The site on this target, an AbiEi antitoxin C-terminal domain-containing protein from Rhodococcus sp. NCIMB 12038, poses a problem of mixed chemistry. Aromatic and aliphatic side chains sit alongside acidic ones and a stretch of accessible backbone. A binder has to cover greasy surface while giving partners to the polar groups it takes out of water.

Target sequence: MLPTVYSLEEPDTYDRCAAVSAWRPAAVLSRRTAAWLYGWLPEPTVVEATIPRGHRVTPPDWLRLYRRDLAPHSVSTVTLLPAVSPAQALFDCAVVMPERDVASLVDAELNRSVEPDEFRDLCLTHRGRHGTPTAQRLLRHASLRGVGTRARTRPRAQPSRIRTRAQPADEIIAAVRKRRRSRRPK

The binder is a nanobody (VHH), and residues are numbered sequentially along each chain, not by an antibody scheme.

Starting sequence: QVQLQESGGGLVQAGGSLRLSCAASGSISKIIVTGWYRQAPGKEREFVAGIYRWGFTNYADSVKGRFTISRDNAKNTVYLQMNSLKPEDTAVYYCAVLLRPVAGGPRPPPEDMDYWGQGTQVTVSS

This is the structural model for those sequences.
Amino acid sequence: MLPTVYSLEEPDTYDRCAAVSAWRPAAVLSRRTAAWLYGWLPEPTVVEATIPRGHRVTPPDWLRLYRRDLAPHSVSTVTLLPAVSPAQALFDCAVVMPERDVASLVDAELNRSVEPDEFRDLCLTHRGRHGTPTAQRLLRHASLRGVGTRARTRPRAQPSRIRTRAQPADEIIAAVRKRRRSRRPK
Amino acid sequence: QVQLQESGGGLVQAGGSLRLSCAASGSISKIIVTGWYRQAPGKEREFVAGIYRWGFTNYADSVKGRFTISRDNAKNTVYLQMNSLKPEDTAVYYCAVLLRPVAGGPRPPPEDMDYWGQGTQVTVSS
Repeated sequence: MLPTVYSLEEPDTYDRCAAVSAWRPAAVLSRRTAAWLYGWLPEPTVVEATIPRGHRVTPPDWLRLYRRDLAPHSVSTVTLLPAVSPAQALFDCAVVMPERDVASLVDAELNRSVEPDEFRDLCLTHRGRHGTPTAQRLLRHASLRGVGTRARTRPRAQPSRIRTRAQPADEIIAAVRKRRRSRRPK
Repeated sequence: QVQLQESGGGLVQAGGSLRLSCAASGSISKIIVTGWYRQAPGKEREFVAGIYRWGFTNYADSVKGRFTISRDNAKNTVYLQMNSLKPEDTAVYYCAVLLRPVAGGPRPPPEDMDYWGQGTQVTVSS
């Protein structure tokens, strides 16, 4: 038994993300949840994750699952949880969120933590897919603003703390499975 | 707001052992990682060992096999058992916690940590 230092009767969003990883080792935290993990968006009310195509599961109400195959370069980790890379997370947000809600996020992160070339490559890889024209438009607008208004030399901050090293998912799964069950939902 | 109190430091001969304790209080329910860091005189603070909320542990290469991090949930205390101590292990040892998700590898750098203890001196004599 691996008891926690903290109460399990009141799981927070991080506990829920860890439970997803324990429940489905192939699951990758995605979309607005990944954006929250990178500090870009407020805490989500629903955890979003990607699972490989062909998996059949019925998720709990607080979890949304998206079936897709992610390239290996699109998977990373945040505090040992599998999550889509920053570029993939930003692309997902640009595809799924209303343009007015996401435009300033795309502008900010394309000038900071996501290289525009990586975002462009995702647009090319997903050419013809629903939502990609919106992402392409947002990339164009961010590039035009960067050319005209910011002449200062700035080091491009990659999320240098992001590693592609595979998490020891088995250890996370074991720890979460040994924990007491969460209380009934919030 | 988390308060951290280290204890267990002291003077020990090379080859000896010490156990450090880090007692946490305050808003501890949000802690994701508790880590031990050390700083020798004139050097940068460096990662030593960490324990994640869900039980994963990780170590700096220089201490792997000699040091063991563990947690007592009933006491809200994280321990660092230090065996086979060397003069090179002489440093101030700090406990630190991370309360928010952060991208990166399993050895969080000092600049990522949210709260720090005051430190405890470990001196290993030849």

Nothing here is measured: the structures are computed, and each verdict on binding reflects how a structure prediction model rates the interface.

At the start, the binder's Ile32 in CDR1 rests on target Tyr14 and Thr79. CDR2 covers target Tyr14, Asp15, Ala18, Thr79 and Leu80 with aromatic rings and forms salt bridges to Asp12 and Asp15. CDR3 reaches target Tyr14, Leu37, Arg161 and Ile162 and hydrogen bonds to the backbone of Thr79. Each candidate makes one substitution in the incumbent, the best design up to that point.

## Candidate 1: Phe56 to Arg

Changing Phe56 to Arg in CDR2 puts the candidate far behind the starting design in the prediction. The phenylalanine lies against Leu80, in a target loop, whereas the arginine variant cannot be placed reliably on the target. A charged guanidinium group is probably a poor cover for a leucine, since shielding it from water is costly. The substitution is dropped.

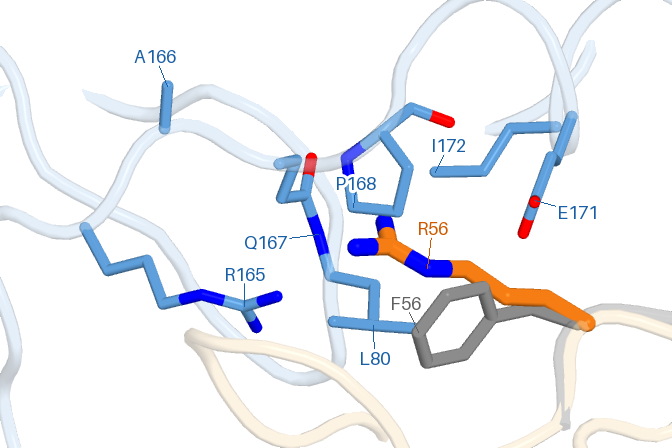
Phe56 to Arg, laid onto the earlier pose near target Leu80, Pro168 and Glu171, with the old side chain gray, the new one orange and target residues blue. In every panel, a dashed line is a polar contact in that particular model; only those that persist from model to model count as bonds in the text.

## Candidate 2: Arg53 to Leu

With Arg53 to Leu, also in CDR2, predicted binding is much weaker. Arg53 forms salt bridges with target Asp12 and Asp15, and without it the model finds no convincing arrangement of the complex. Leucine offers these carboxylates neither charge nor hydrogen bonds, which plausibly explains the loss. Arg53 stays.

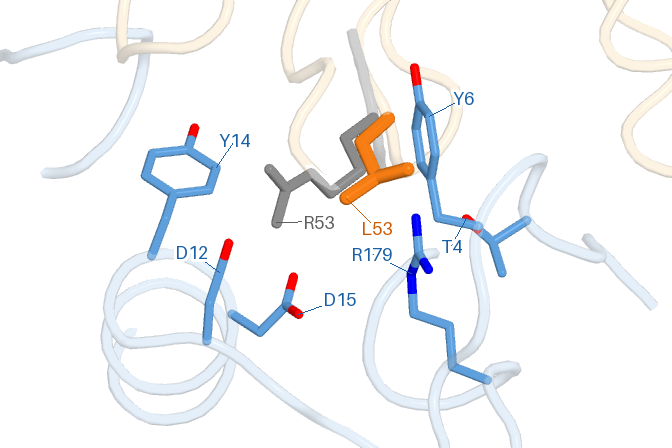
Arg53 to Leu, laid onto the earlier pose, with target Asp12, Tyr14 and Asp15.

## Candidate 3: Gly55 to Pro

The CDR2 substitution Gly55 to Pro scores level with the incumbent. Glycine has no persistent contact with the target, while proline just grazes target Ala175 as the binder repositions. The loop appears to accept a more restricted backbone here, but so light a touch brings no evident benefit, and the glycine is kept.

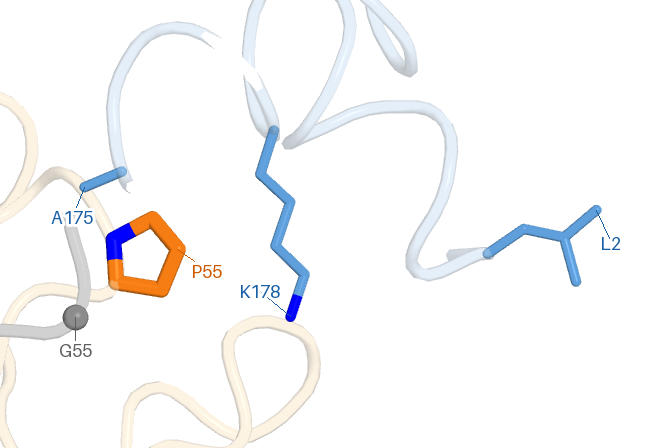
Gly55 to Pro, with target Leu2, Ala175 and Lys178.

## Candidate 4: Pro106 to Lys

In CDR3, Pro106 to Lys leaves predicted binding essentially unchanged. Proline only brushes target Leu80. In an altered pose, lysine lies against that leucine and forms a salt bridge with target Glu171, a pairing that suits its hydrocarbon stem and charged tip. The cost of ordering a flexible side chain may cancel the gain, so added contacts need not mean a better design. The incumbent stands.

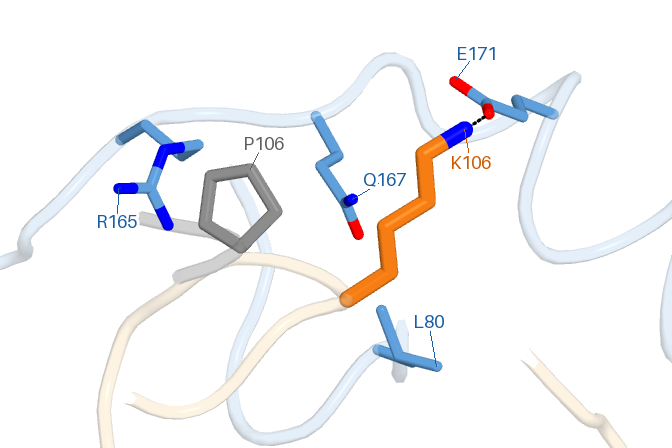
Pro106 to Lys, with target Leu80, Gln167 and Glu171.

## Candidate 5: Val102 to Leu

Replacing the CDR3 residue Val102 with Leu gives a candidate that is far inferior by the score. Val102 makes a backbone-to-backbone hydrogen bond with target Thr79, and the leucine variant has no trustworthy docking. Leucine has the same backbone groups, so the contact alone does not explain this. One possibility is that valine, branched at its beta carbon, favors the extended shape that such pairing needs. Valine is retained.

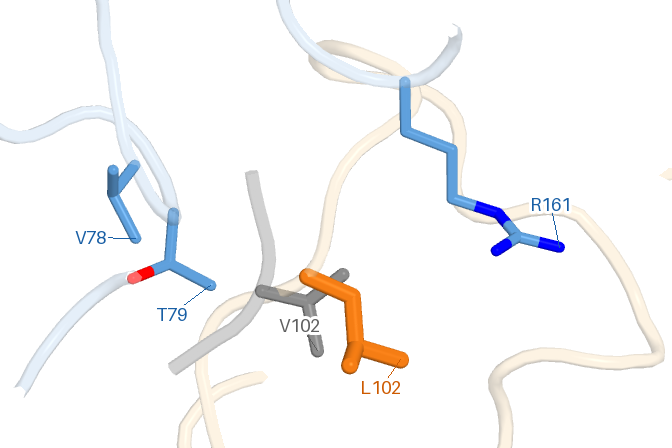
Val102 to Leu, laid onto the earlier pose, with target Val78, Thr79 and Arg161.

## Candidate 6: Tyr52 to Val

The candidate carrying Tyr52 to Val in CDR2 is predicted to bind more weakly. The tyrosine covers target Thr79 and Leu80, while with valine the binder's position becomes uncertain. Valine is hydrophobic but much shorter, and it probably cannot span the surface that the ring does. It is not carried forward.

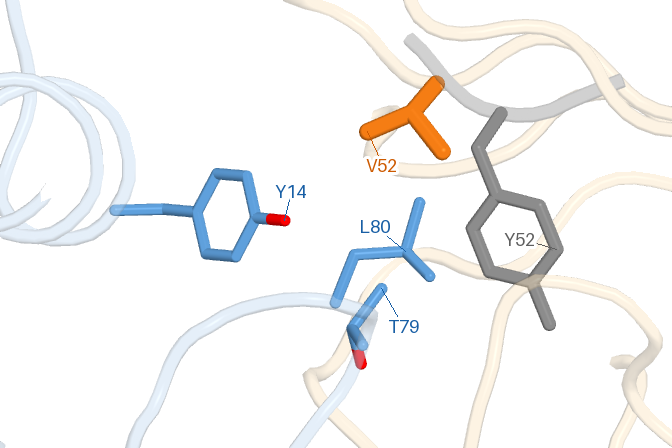
Tyr52 to Val, with target Tyr14, Thr79 and Leu80.

## Candidate 7: Glu111 to Leu

Glu111 to Leu, late in CDR3, comes out even with the incumbent in the prediction. The glutamate makes only glancing contact with target Arg161, and leucine makes no lasting contact at all. Opposite charges this loosely associated seem to contribute little. With nothing gained, Glu111 remains.

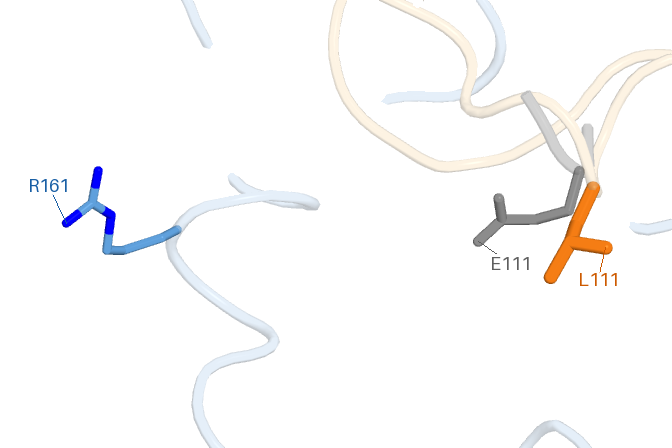
Glu111 to Leu, with target Arg161.

## Candidate 8: Trp54 to Met

Changing Trp54 to Met in CDR2 brings the candidate out ahead in the prediction. Tryptophan sits against Tyr14, Asp15 and Ala18 on a target helix. As the binder resettles, methionine keeps Tyr14, gives up the other helix contacts and reaches target Leu80. A slim, flexible, nonpolar chain may fit between the tyrosine and leucine better than a rigid indole, and it no longer presses on an aspartate. This candidate becomes the incumbent.

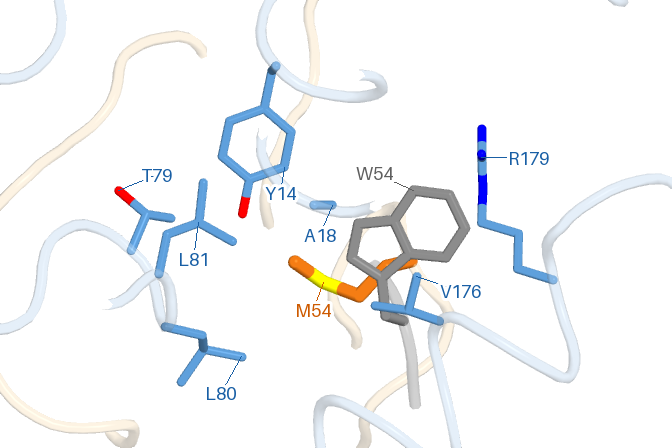
Trp54 to Met, with target Tyr14, Ala18, Thr79 and Leu80.

## Candidate 9: Gly104 to Met

Made on the Met54 incumbent, the CDR3 substitution Gly104 to Met scores below it. The glycine backbone hydrogen bonds to the backbone of Thr77, in a target strand. Methionine instead leans on target Thr79, the binder moves, and its Met54 loses contact with target Leu80. A side chain here likely obstructs the close approach of the two backbones, with effects that reach CDR2. Gly104 is kept.

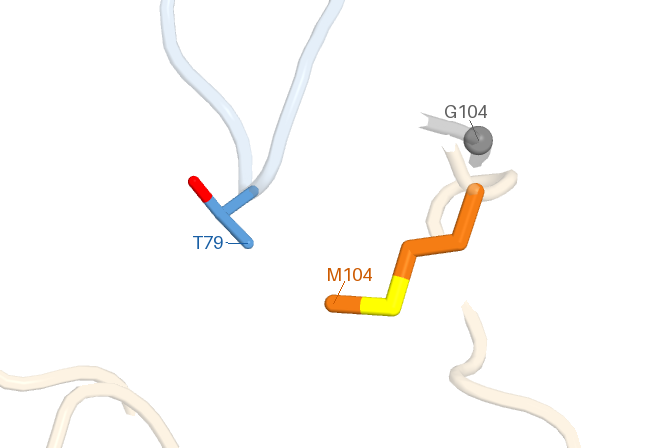
Gly104 to Met, with the old binder laid onto the new pose beside target Thr79.

## Candidate 10: Phe56 to Ile

Predicted binding is stronger with Phe56 to Ile in CDR2. Phenylalanine contacts target Leu80, and isoleucine, in an adjusted pose, keeps that contact while also meeting target Pro168. Taken with the arginine result, this suggests that the position wants nonpolar character but does not need a ring. A compact branched chain may simply nest better between leucine and proline. The incumbent now carries both Met54 and Ile56.

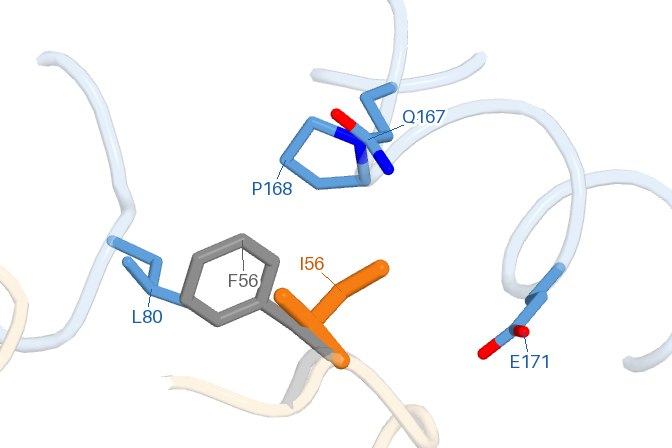
Phe56 to Ile, with the old binder laid onto the new pose near target Leu80, Gln167, Pro168 and Glu171.

## Candidate 11: Gly104 to Phe

Gly104 to Phe in CDR3 falls far behind the new incumbent in the prediction. The backbone hydrogen bond to target Thr77 gives way to a contact between the ring and target Tyr38. The binder is displaced, and its Met54 picks up target Ala18. As with methionine here, new nonpolar contacts apparently fail to repay the lost backbone pairing, so the glycine stays.

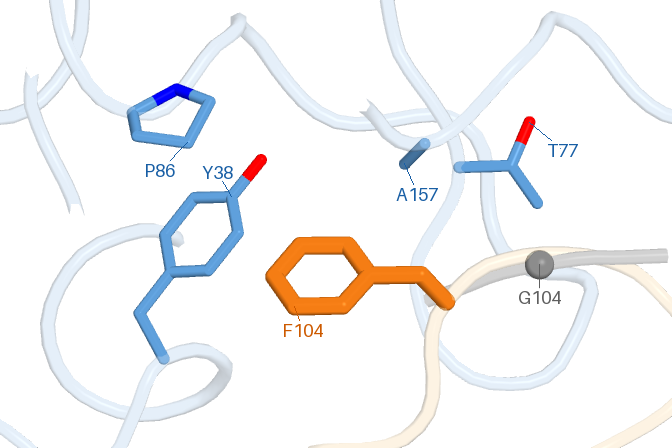
Gly104 to Phe, with target Tyr38 and Thr77.

## Candidate 12: Tyr52 to His

With Tyr52 to His in CDR2, the binder is predicted to bind much more weakly. Tyrosine's contacts with target Thr79 and Leu80 disappear into a complex that the model cannot resolve with assurance. Histidine is aromatic, but smaller and more polar. Since valine also loses here, the position probably needs both the reach and the largely nonpolar face of tyrosine, which is retained.

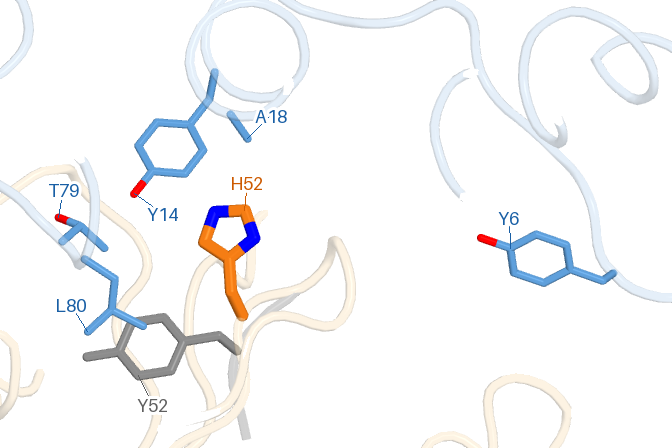
Tyr52 to His, with target Tyr14, Thr79 and Leu80.

## Candidate 13: Ile28 to Phe

Ile28 to Phe in CDR1 is neither superior nor inferior by the score. The binder's placement changes, but neither side chain keeps up a contact with the target. Extra hydrophobic surface presumably has little to offer where there is nothing to bury it against. The incumbent is unchanged.

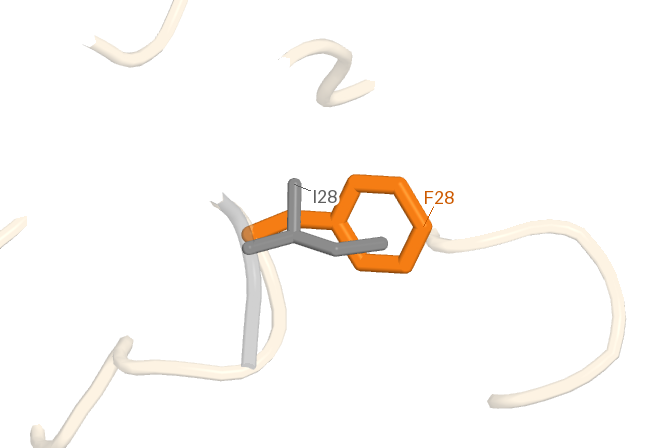
Ile28 to Phe, with the old binder laid onto the new pose and no target residue near enough to be drawn.

## Candidate 14: Pro106 to Val

The CDR3 substitution Pro106 to Val scores far below the incumbent. Valine makes fuller contact with target Leu80 than proline does, in a changed pose, so the contacts do not account for the drop. Lysine was tolerated here, although before Met54 and Ile56 were introduced, which makes loss of the proline ring an incomplete explanation. Valine's branching might distort the loop. Pro106 stays.

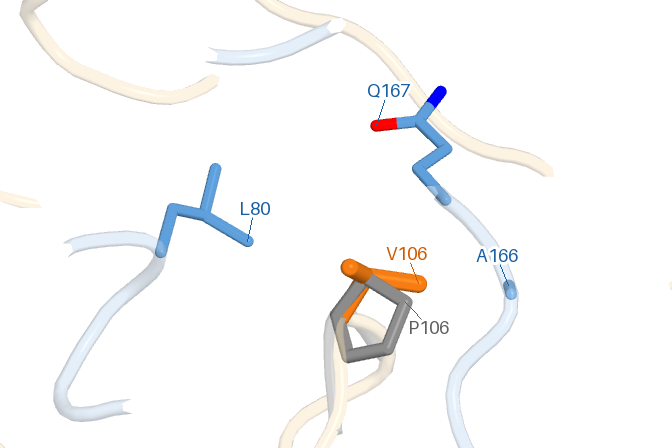
Pro106 to Val, with the old binder laid onto the new pose near target Leu80, Ala166 and Gln167.

## Candidate 15: Arg100 to Lys

Predicted binding is weaker when Arg100 in CDR3 changes to Lys. Both residues only skim target Thr79 and both are positive, so the contacts offer no explanation. The binder does move, which could mean that arginine helps hold the loop's shape. The substitution is set aside.

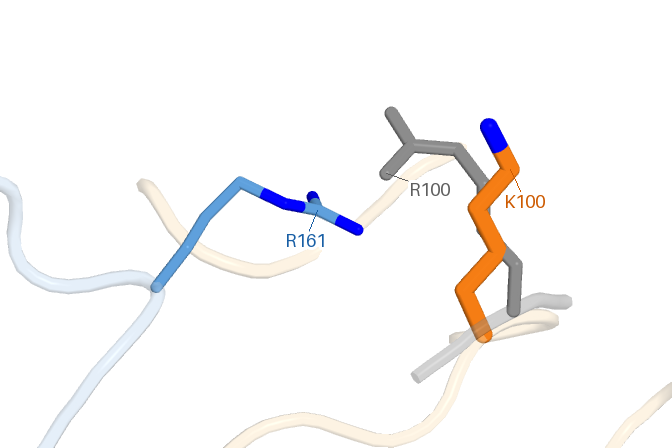
Arg100 to Lys, with target Arg161.

## Candidate 16: Arg53 to Pro

Arg53 to Pro in CDR2 comes out far behind in the prediction. In the incumbent, the arginine pairs with target Asp12 and Asp15 and also lies along Tyr14, while the proline variant yields no dependable placement. Proline may strain the loop, but the simplest reading, shared with leucine, is that the acidic patch loses its positive partner. Arg53 is kept.

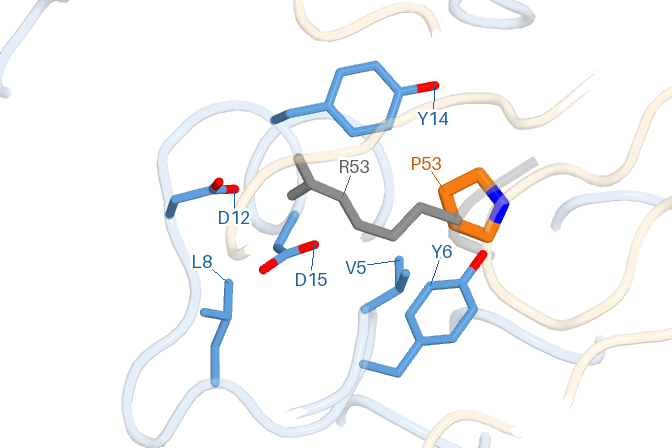
Arg53 to Pro, laid onto the earlier pose, with target Asp12, Tyr14 and Asp15.

## The resulting design

The best design overall is candidate 10, which combines Trp54 to Met with Phe56 to Ile. It scores far above the start, though its predicted interface is only moderately confident.

Final sequence: QVQLQESGGGLVQAGGSLRLSCAASGSISKIIVTGWYRQAPGKEREFVAGIYRMGITNYADSVKGRFTISRDNAKNTVYLQMNSLKPEDTAVYYCAVLLRPVAGGPRPPPEDMDYWGQGTQVTVSS

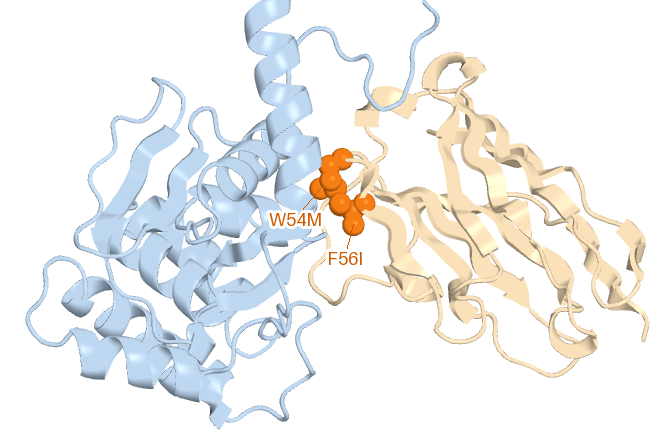
The whole final complex, with the target pale blue, the binder pale orange and the side chains that differ from the start as orange spheres.

## What this target wants

The predictions favor a CDR2 that pairs the target's acids and fits closely over its nonpolar surface. Binder Arg53 supplies the positive charge for target Asp12 and Asp15, and Tyr52 provides a broad ring over Thr79 and Leu80. At binder positions 54 and 56, leaner nonpolar side chains are preferred to the original aromatics: Met54 meets target Tyr14, Leu80 and Ile172, and Ile56 meets Leu80 and Pro168.

In CDR3, the predictions favor preserving the backbone hydrogen bonds from Val102 to target Thr79 and from Gly104 to target Thr77, along with Arg100 and Pro106, whose roles are less clear. Binder Ile32 on target Tyr14 and Thr79, Pro101 on Trp36 and Leu37, and Ala103 on Tyr38 complete the modelled interface but are untested.

The predictions disfavor removing the charge at binder position 53, shrinking the side chain at 52, placing arginine at 56, adding bulk at 102 or 104, and using lysine at 100 or valine at 106. The substitutions tried at peripheral positions 28, 55 and 111 make little difference.